The surface that this nanobody covers on its target, a cold-shock protein from the Bacteroidota/Chlorobiota group, is a patch of β-strands with exposed phenylalanines, bordered by charged loops. All complexes described here are models, and every outcome is a prediction drawn from them rather than a measurement.

Target sequence: MQKGKLKFFDTSRGFGFIEPLDGGEDVFLHANNLAGMTSGEDLRDGQTIEYETEETEKGLSALNASPAEEAGGVR

Starting nanobody: QVQLQESGGGLVQPGSSLRLSCAASGFTNDDAVEHWVRQAPGKGPEWVSIIAVISGKTNYATSVKGRFSISRDNPSKTLYLQMNSLRPEDSAVYYCARTDIYYDSSGDPTRGRSYRGQGTQVTVSS

Predicted structure:
Amino acid sequence: MQKGKLKFFDTSRGFGFIEPLDGGEDVFLHANNLAGMTSGEDLRDGQTIEYETEETEKGLSALNASPAEEAGGVR
Amino acid sequence: QVQLQESGGGLVQPGSSLRLSCAASGFTNDDAVEHWVRQAPGKGPEWVSIIAVISGKTNYATSVKGRFSISRDNPSKTLYLQMNSLRPEDSAVYYCARTDIYYDSSGDPTRGRSYRGQGTQVTVSS
């Protein structure tokens, strides 16, 4: 499970890109890979996204992506 | 045959403005995202700004928001970065980059190839 900042999400086209917090390659986000009841229209630019990565021939893609909890553990 | 070519870099004093250009040639698909990335000596690449070509949606890194502006002339396929109020910490090689977007036979968006130009040097120094 990884976290990144949403660079943008284009709701009319159904995709976006995530900048990983660990500084790796940008991660492609398809609307169909949003987890739970998350809709692309609920996403905001700069929002922290929690996701799993899949490596494809053309780069990294996100799976099971959703907004991360705002109250991240302080423990 | 595809190519991204940056231009407009130079040596300027703090507080100056520069406008970078990136000419795209050989691309037959306009469904893409284009962006600027910069790399200072001894540092890793830093994302600067992004534009979605079709929708025109933009975003910026916090370090440049309010000072830099990305734009694109879609007919000429030229990407721009207007850099105002330049600071010494903006010194870097600036690259334009592009990732194509396809729609598969089911109509779903799919990540295409990524490309990056050769870079243009920006140096902000008194």

Numbering is sequential along each chain, not by an antibody scheme. Initially, binder V33, I50, A52, T99, I101 and P109 cover target F8, F15 and F17, while binder D31 and R111 form salt bridges with target R13 and E25, respectively. Each step mutates the parent sequence, the best binder so far.

I101L, in CDR3, is predicted to be neutral. Isoleucine lies against target F15 and F17, whereas leucine keeps only F15, and binder K57 gains contact with target F9. The site seems to tolerate either aliphatic shape, and the parent sequence keeps isoleucine.

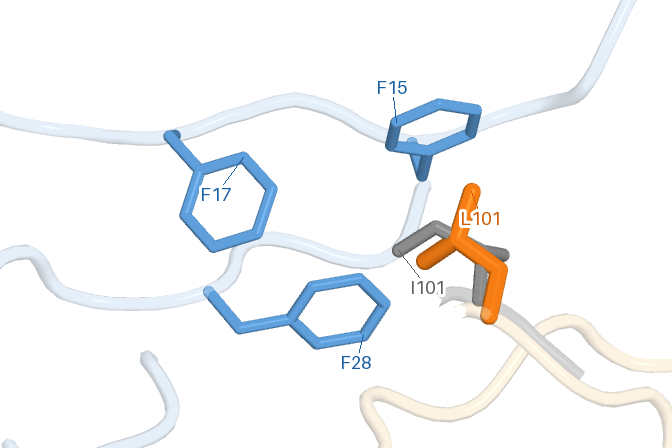
I101L is shown with the old side chain in gray, the new one in orange, and target F15, F17 and F28 in blue. Only one of the repeated predictions is pictured each time, with dashes for its possible hydrogen bonds; only those that persist from model to model count as bonds in the text.

P109Y, also in CDR3, leaves predicted affinity about the same and is not kept. Proline touches target F15 and H30; tyrosine touches F15 and R13. New hydrogen bonds form to target N32 and the K58 backbone, but binder Y103 loses target R13 and binder S55 loses its bond to target D10, so gains and losses may cancel.

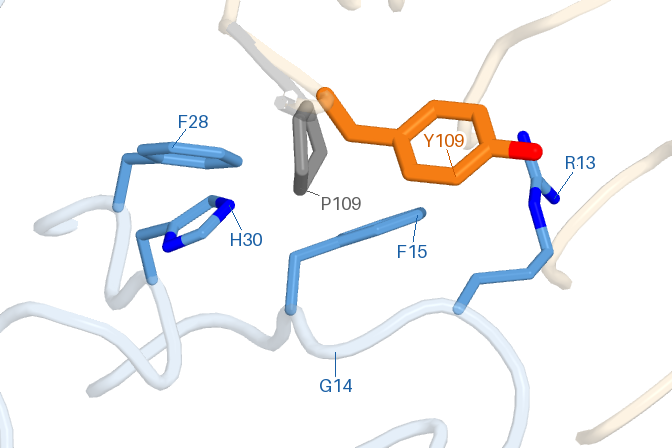
P109Y is shown with target R13, F15 and H30.

P109F is likewise predicted to be neutral, and proline stays. Phenylalanine reaches target R13 and F15 as tyrosine does, again at the expense of binder Y103, suggesting that the hydroxyl matters little.

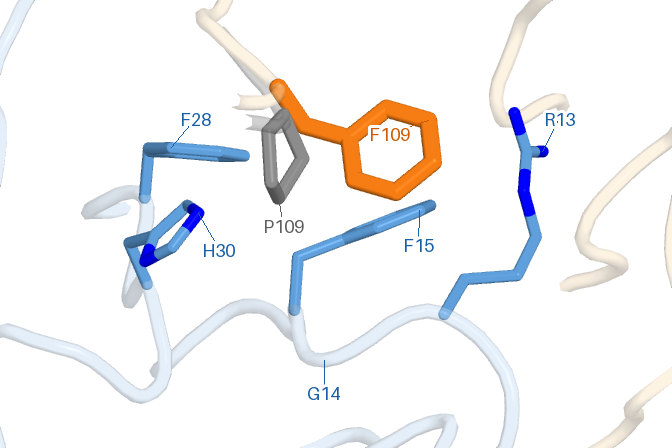
P109F is shown with target R13, F15 and H30.

With Y102K/R111S in CDR3, predicted affinity is lower. Binder Y102 normally hydrogen-bonds to target K58. Besides its salt bridge, binder R111 bonds to the backbone of target D26 and L60 and rests against target F28, K58 and G59. The variant cannot be placed reliably, but serine is probably too short for this network, and lysine may repel target K58.

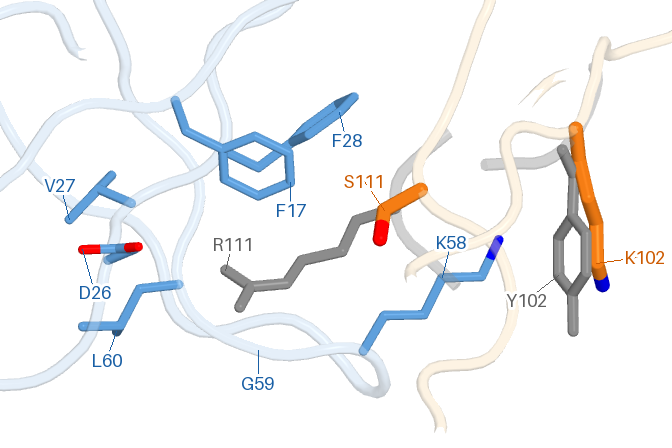
Y102K/R111S is shown with target D26, F28, K58 and L60.

N59D/R111P is predicted to be deleterious. Binder N59, in CDR2, bonds to the target K7 backbone and touches target D45, where aspartate would bring like charges together. Proline cannot donate the hydrogen bonds that arginine does. Either could be responsible, and no dependable complex emerges.

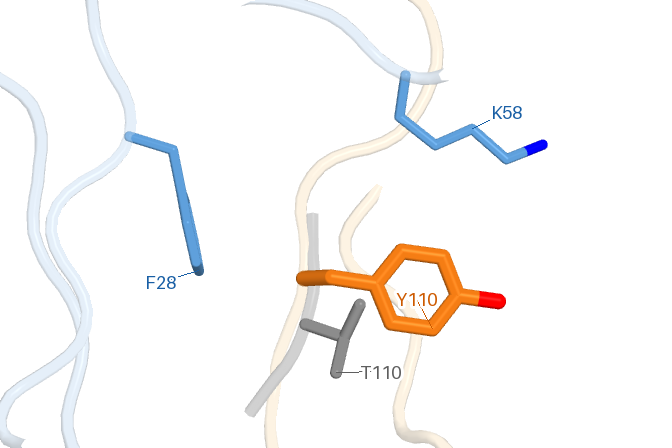
T110Y is shown with target F28 and K58.



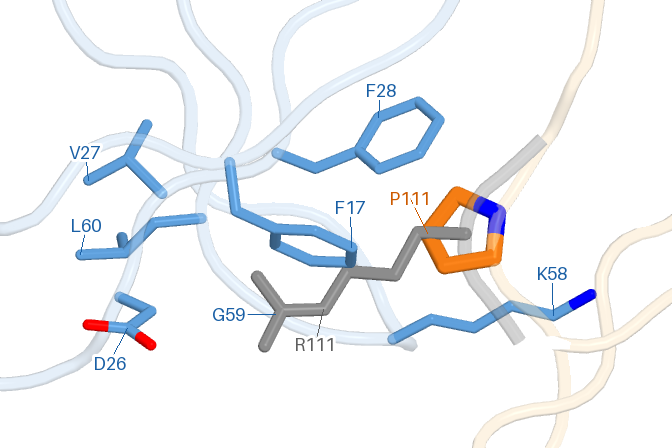
R111P is shown with target D26, F28, K58 and L60.

One further step, T110Y in CDR3, falls between those two double mutations and is predicted to be neutral. Threonine only grazes target F28, while tyrosine reaches target K58, apparently to little effect. The parent sequence is still the starting one.

The I50R variant is expected to be a weaker binder. In CDR2, isoleucine sits against target F8. Arginine yields no reliable model, perhaps because a long, charged side chain suits this nonpolar contact poorly.

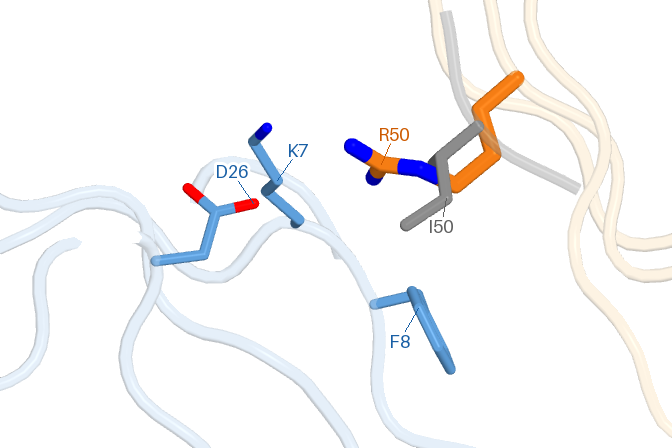
I50R is shown with target K7, F8 and D26.

Predicted affinity is lower for I50W/K57M/G112Q. In the parent sequence, binder K57 only brushes target F8 and F9, and binder G112 scarcely meets target K58. Tryptophan may crowd F8, but with three mutations and an uncertain placement, the cause remains open.

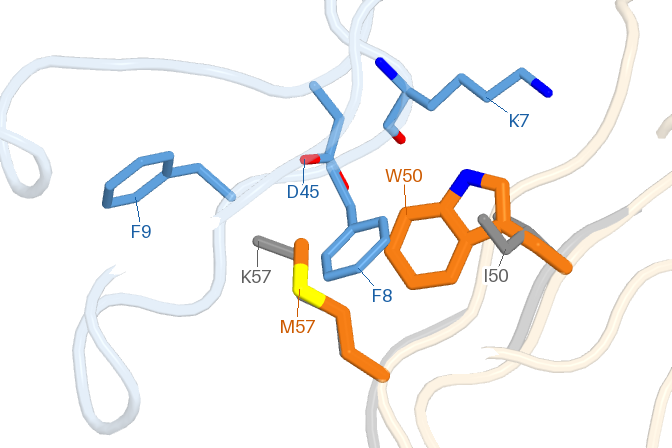
I50W/K57M, laid onto the earlier design's pose, is shown with target K7, F8, F9 and D45.

A52E/R113E is predicted to be beneficial and becomes the parent sequence. In CDR2, alanine touches only target F8; glutamate reaches target D10 and F15 and forms a salt bridge with target R13. That pairing may outweigh the like charge of D10 and the contacts lost by binder I54 and S55. In CDR3, E113 settles against target K58, which arginine hardly touches, and binder R111 gains a bond to that lysine's backbone. Both mutations put an acid beside a basic residue, so either may contribute.

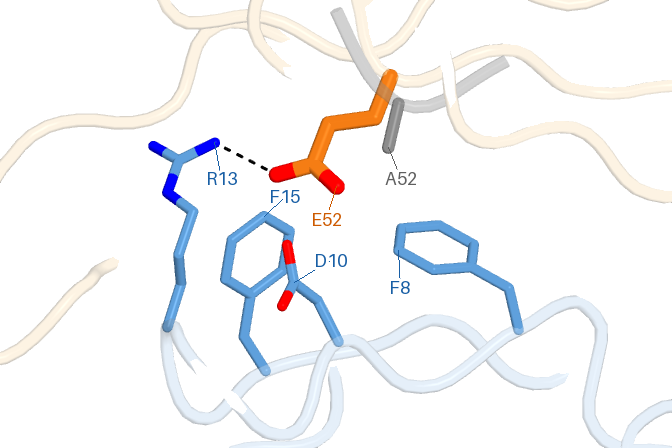
A52E is shown with target F8, D10, R13 and F15.

I101F/Y103D, in CDR3, is expected to give a weaker binder. Binder I101 covers target F15 and F17, and binder Y103 lies along target R13 and hydrogen-bonds to it. With no trustworthy model of the variant, we can only infer that phenylalanine is too bulky or that aspartate cannot replace the tyrosine.

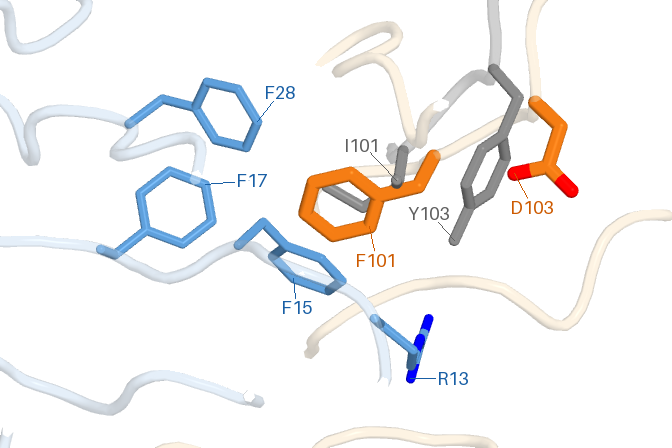
I101F/Y103D is shown with target R13, F15, F17 and F28.

For E52P/T110V/E113R, predicted affinity is lower. Proline touches target F8 but forfeits the salt bridge to target R13, while the restored arginine withdraws from target K58 and binder R111 loses its bond to that backbone. Valine, like threonine, only grazes target F28. The result supports the value of the glutamates without separating them.

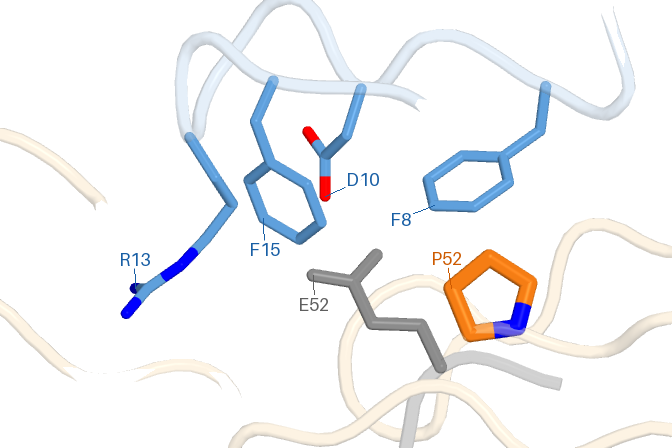
E52P is shown with target F8, D10, R13 and F15.

V33F/S55K is predicted to be deleterious. Binder V33, in CDR1, fits against target F8 and F17, whereas binder S55 now hardly reaches target D10. A phenyl ring may overfill the valine's space, or lysine may repel nearby target R13, but the variant has no reliable placement to show which.

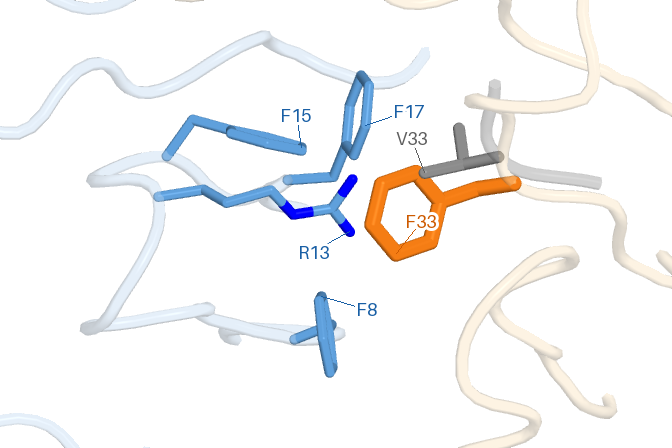
V33F is shown with target F8, R13, F15 and F17.

With I50V/K57H in CDR2, predicted affinity is higher, and both mutations are carried forward. Both positions keep their contact with target F8, and histidine adds a hydrogen bond to target D45. That bond or the fit of the smaller valine could explain the gain.

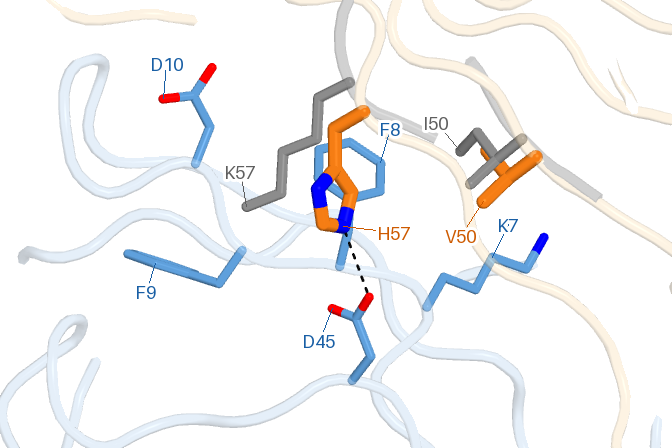
I50V/K57H is shown with target K7, F8, D10 and D45.

S55G, in CDR2, is predicted to be beneficial and joins the parent sequence. Neither serine nor glycine makes much contact, but the neighbors shift: binder I54 regains target R13, and binder H57 trades its bond to target D45 for contact with target D10. Glycine's backbone freedom may let the loop settle more comfortably.

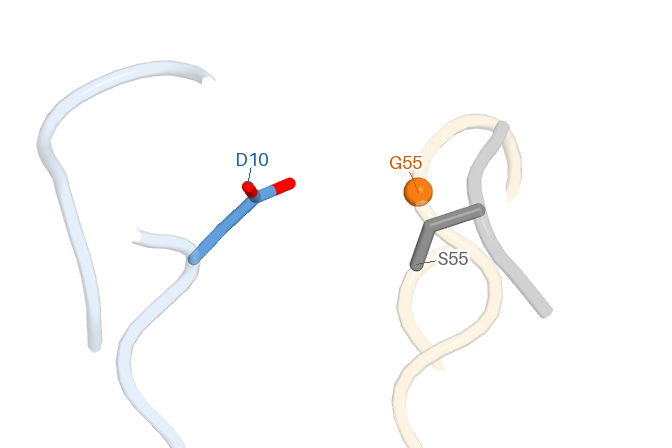
S55G is shown with target D10.

The CDR3 variant Y102D/P109Y/T110V is expected to be a stronger binder and becomes the parent sequence. Position 102 has no steady contact before or after, and position 110 still only skims target F28. Tyrosine 109 keeps target F15 and exchanges target H30 for R13; binder D108 also leaves H30, while binder R111 adds packing against target E25. P109Y alone is predicted to be neutral in the starting sequence, so the gain may depend on its companions or on the intervening mutations. The contacts do not settle this.

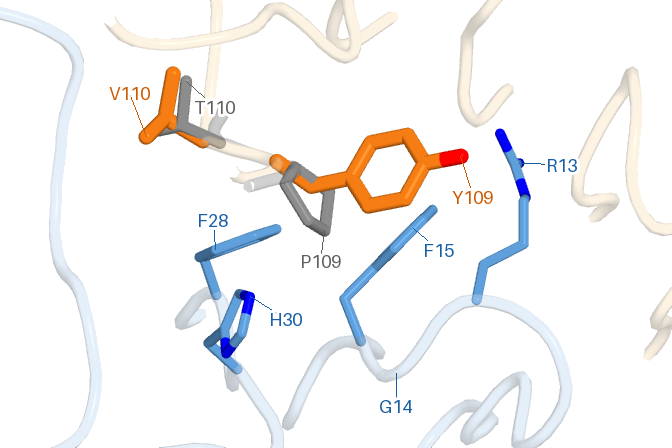
P109Y/T110V is shown with target R13, F15, F28 and H30.

With E52W, predicted affinity is far lower, and glutamate stays. Binder E52 lies against target F8 and D10 and pairs with target R13. Tryptophan gives no credible complex, probably because it removes the charge and adds much more bulk than the site accepts.

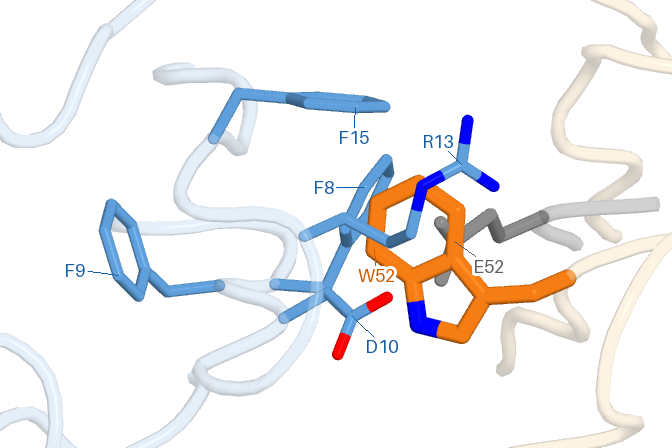
E52W is shown with target F8, D10, R13 and F15.

The best design overall carries I50V/A52E/S55G/K57H/Y102D/P109Y/T110V/R113E. Its interface is modeled with confidence, and its predicted affinity is far higher than that of the starting nanobody.

Final sequence: QVQLQESGGGLVQPGSSLRLSCAASGFTNDDAVEHWVRQAPGKGPEWVSVIEVIGGHTNYATSVKGRFSISRDNPSKTLYLQMNSLRPEDSAVYYCARTDIDYDSSGDYVRGESYRGQGTQVTVSS

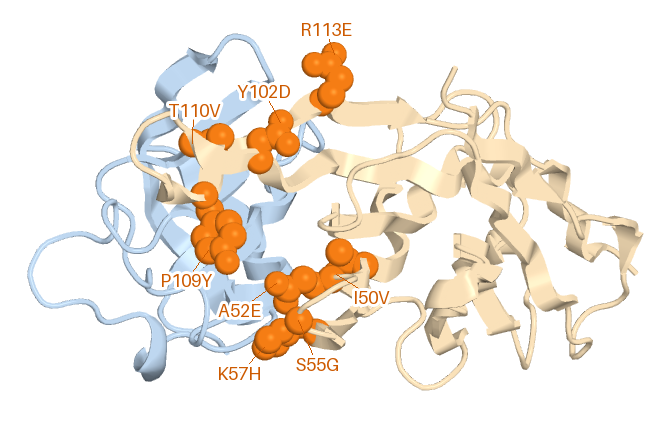
The final complex is shown with the target in pale blue, the binder in pale orange, and side chains that differ from the start as orange spheres.

Against this target, the predictions favor modest aliphatic side chains at binder positions 33, 50 and 101, covering target F8, F15 and F17. Around that center they favor complementary charges: binder D31 and E52 for target R13, binder E113 for target K58, and binder R111 for target E25, D26 and the nearby backbone. Glycine suits position 55 alongside histidine at 57, and position 109 accepts proline or an aromatic ring. The predictions disfavor arginine at 50 and, most strongly, tryptophan at 52. On the less direct evidence of combined mutations, they also argue against large aromatics at 33, 50 or 101 and against replacing R111.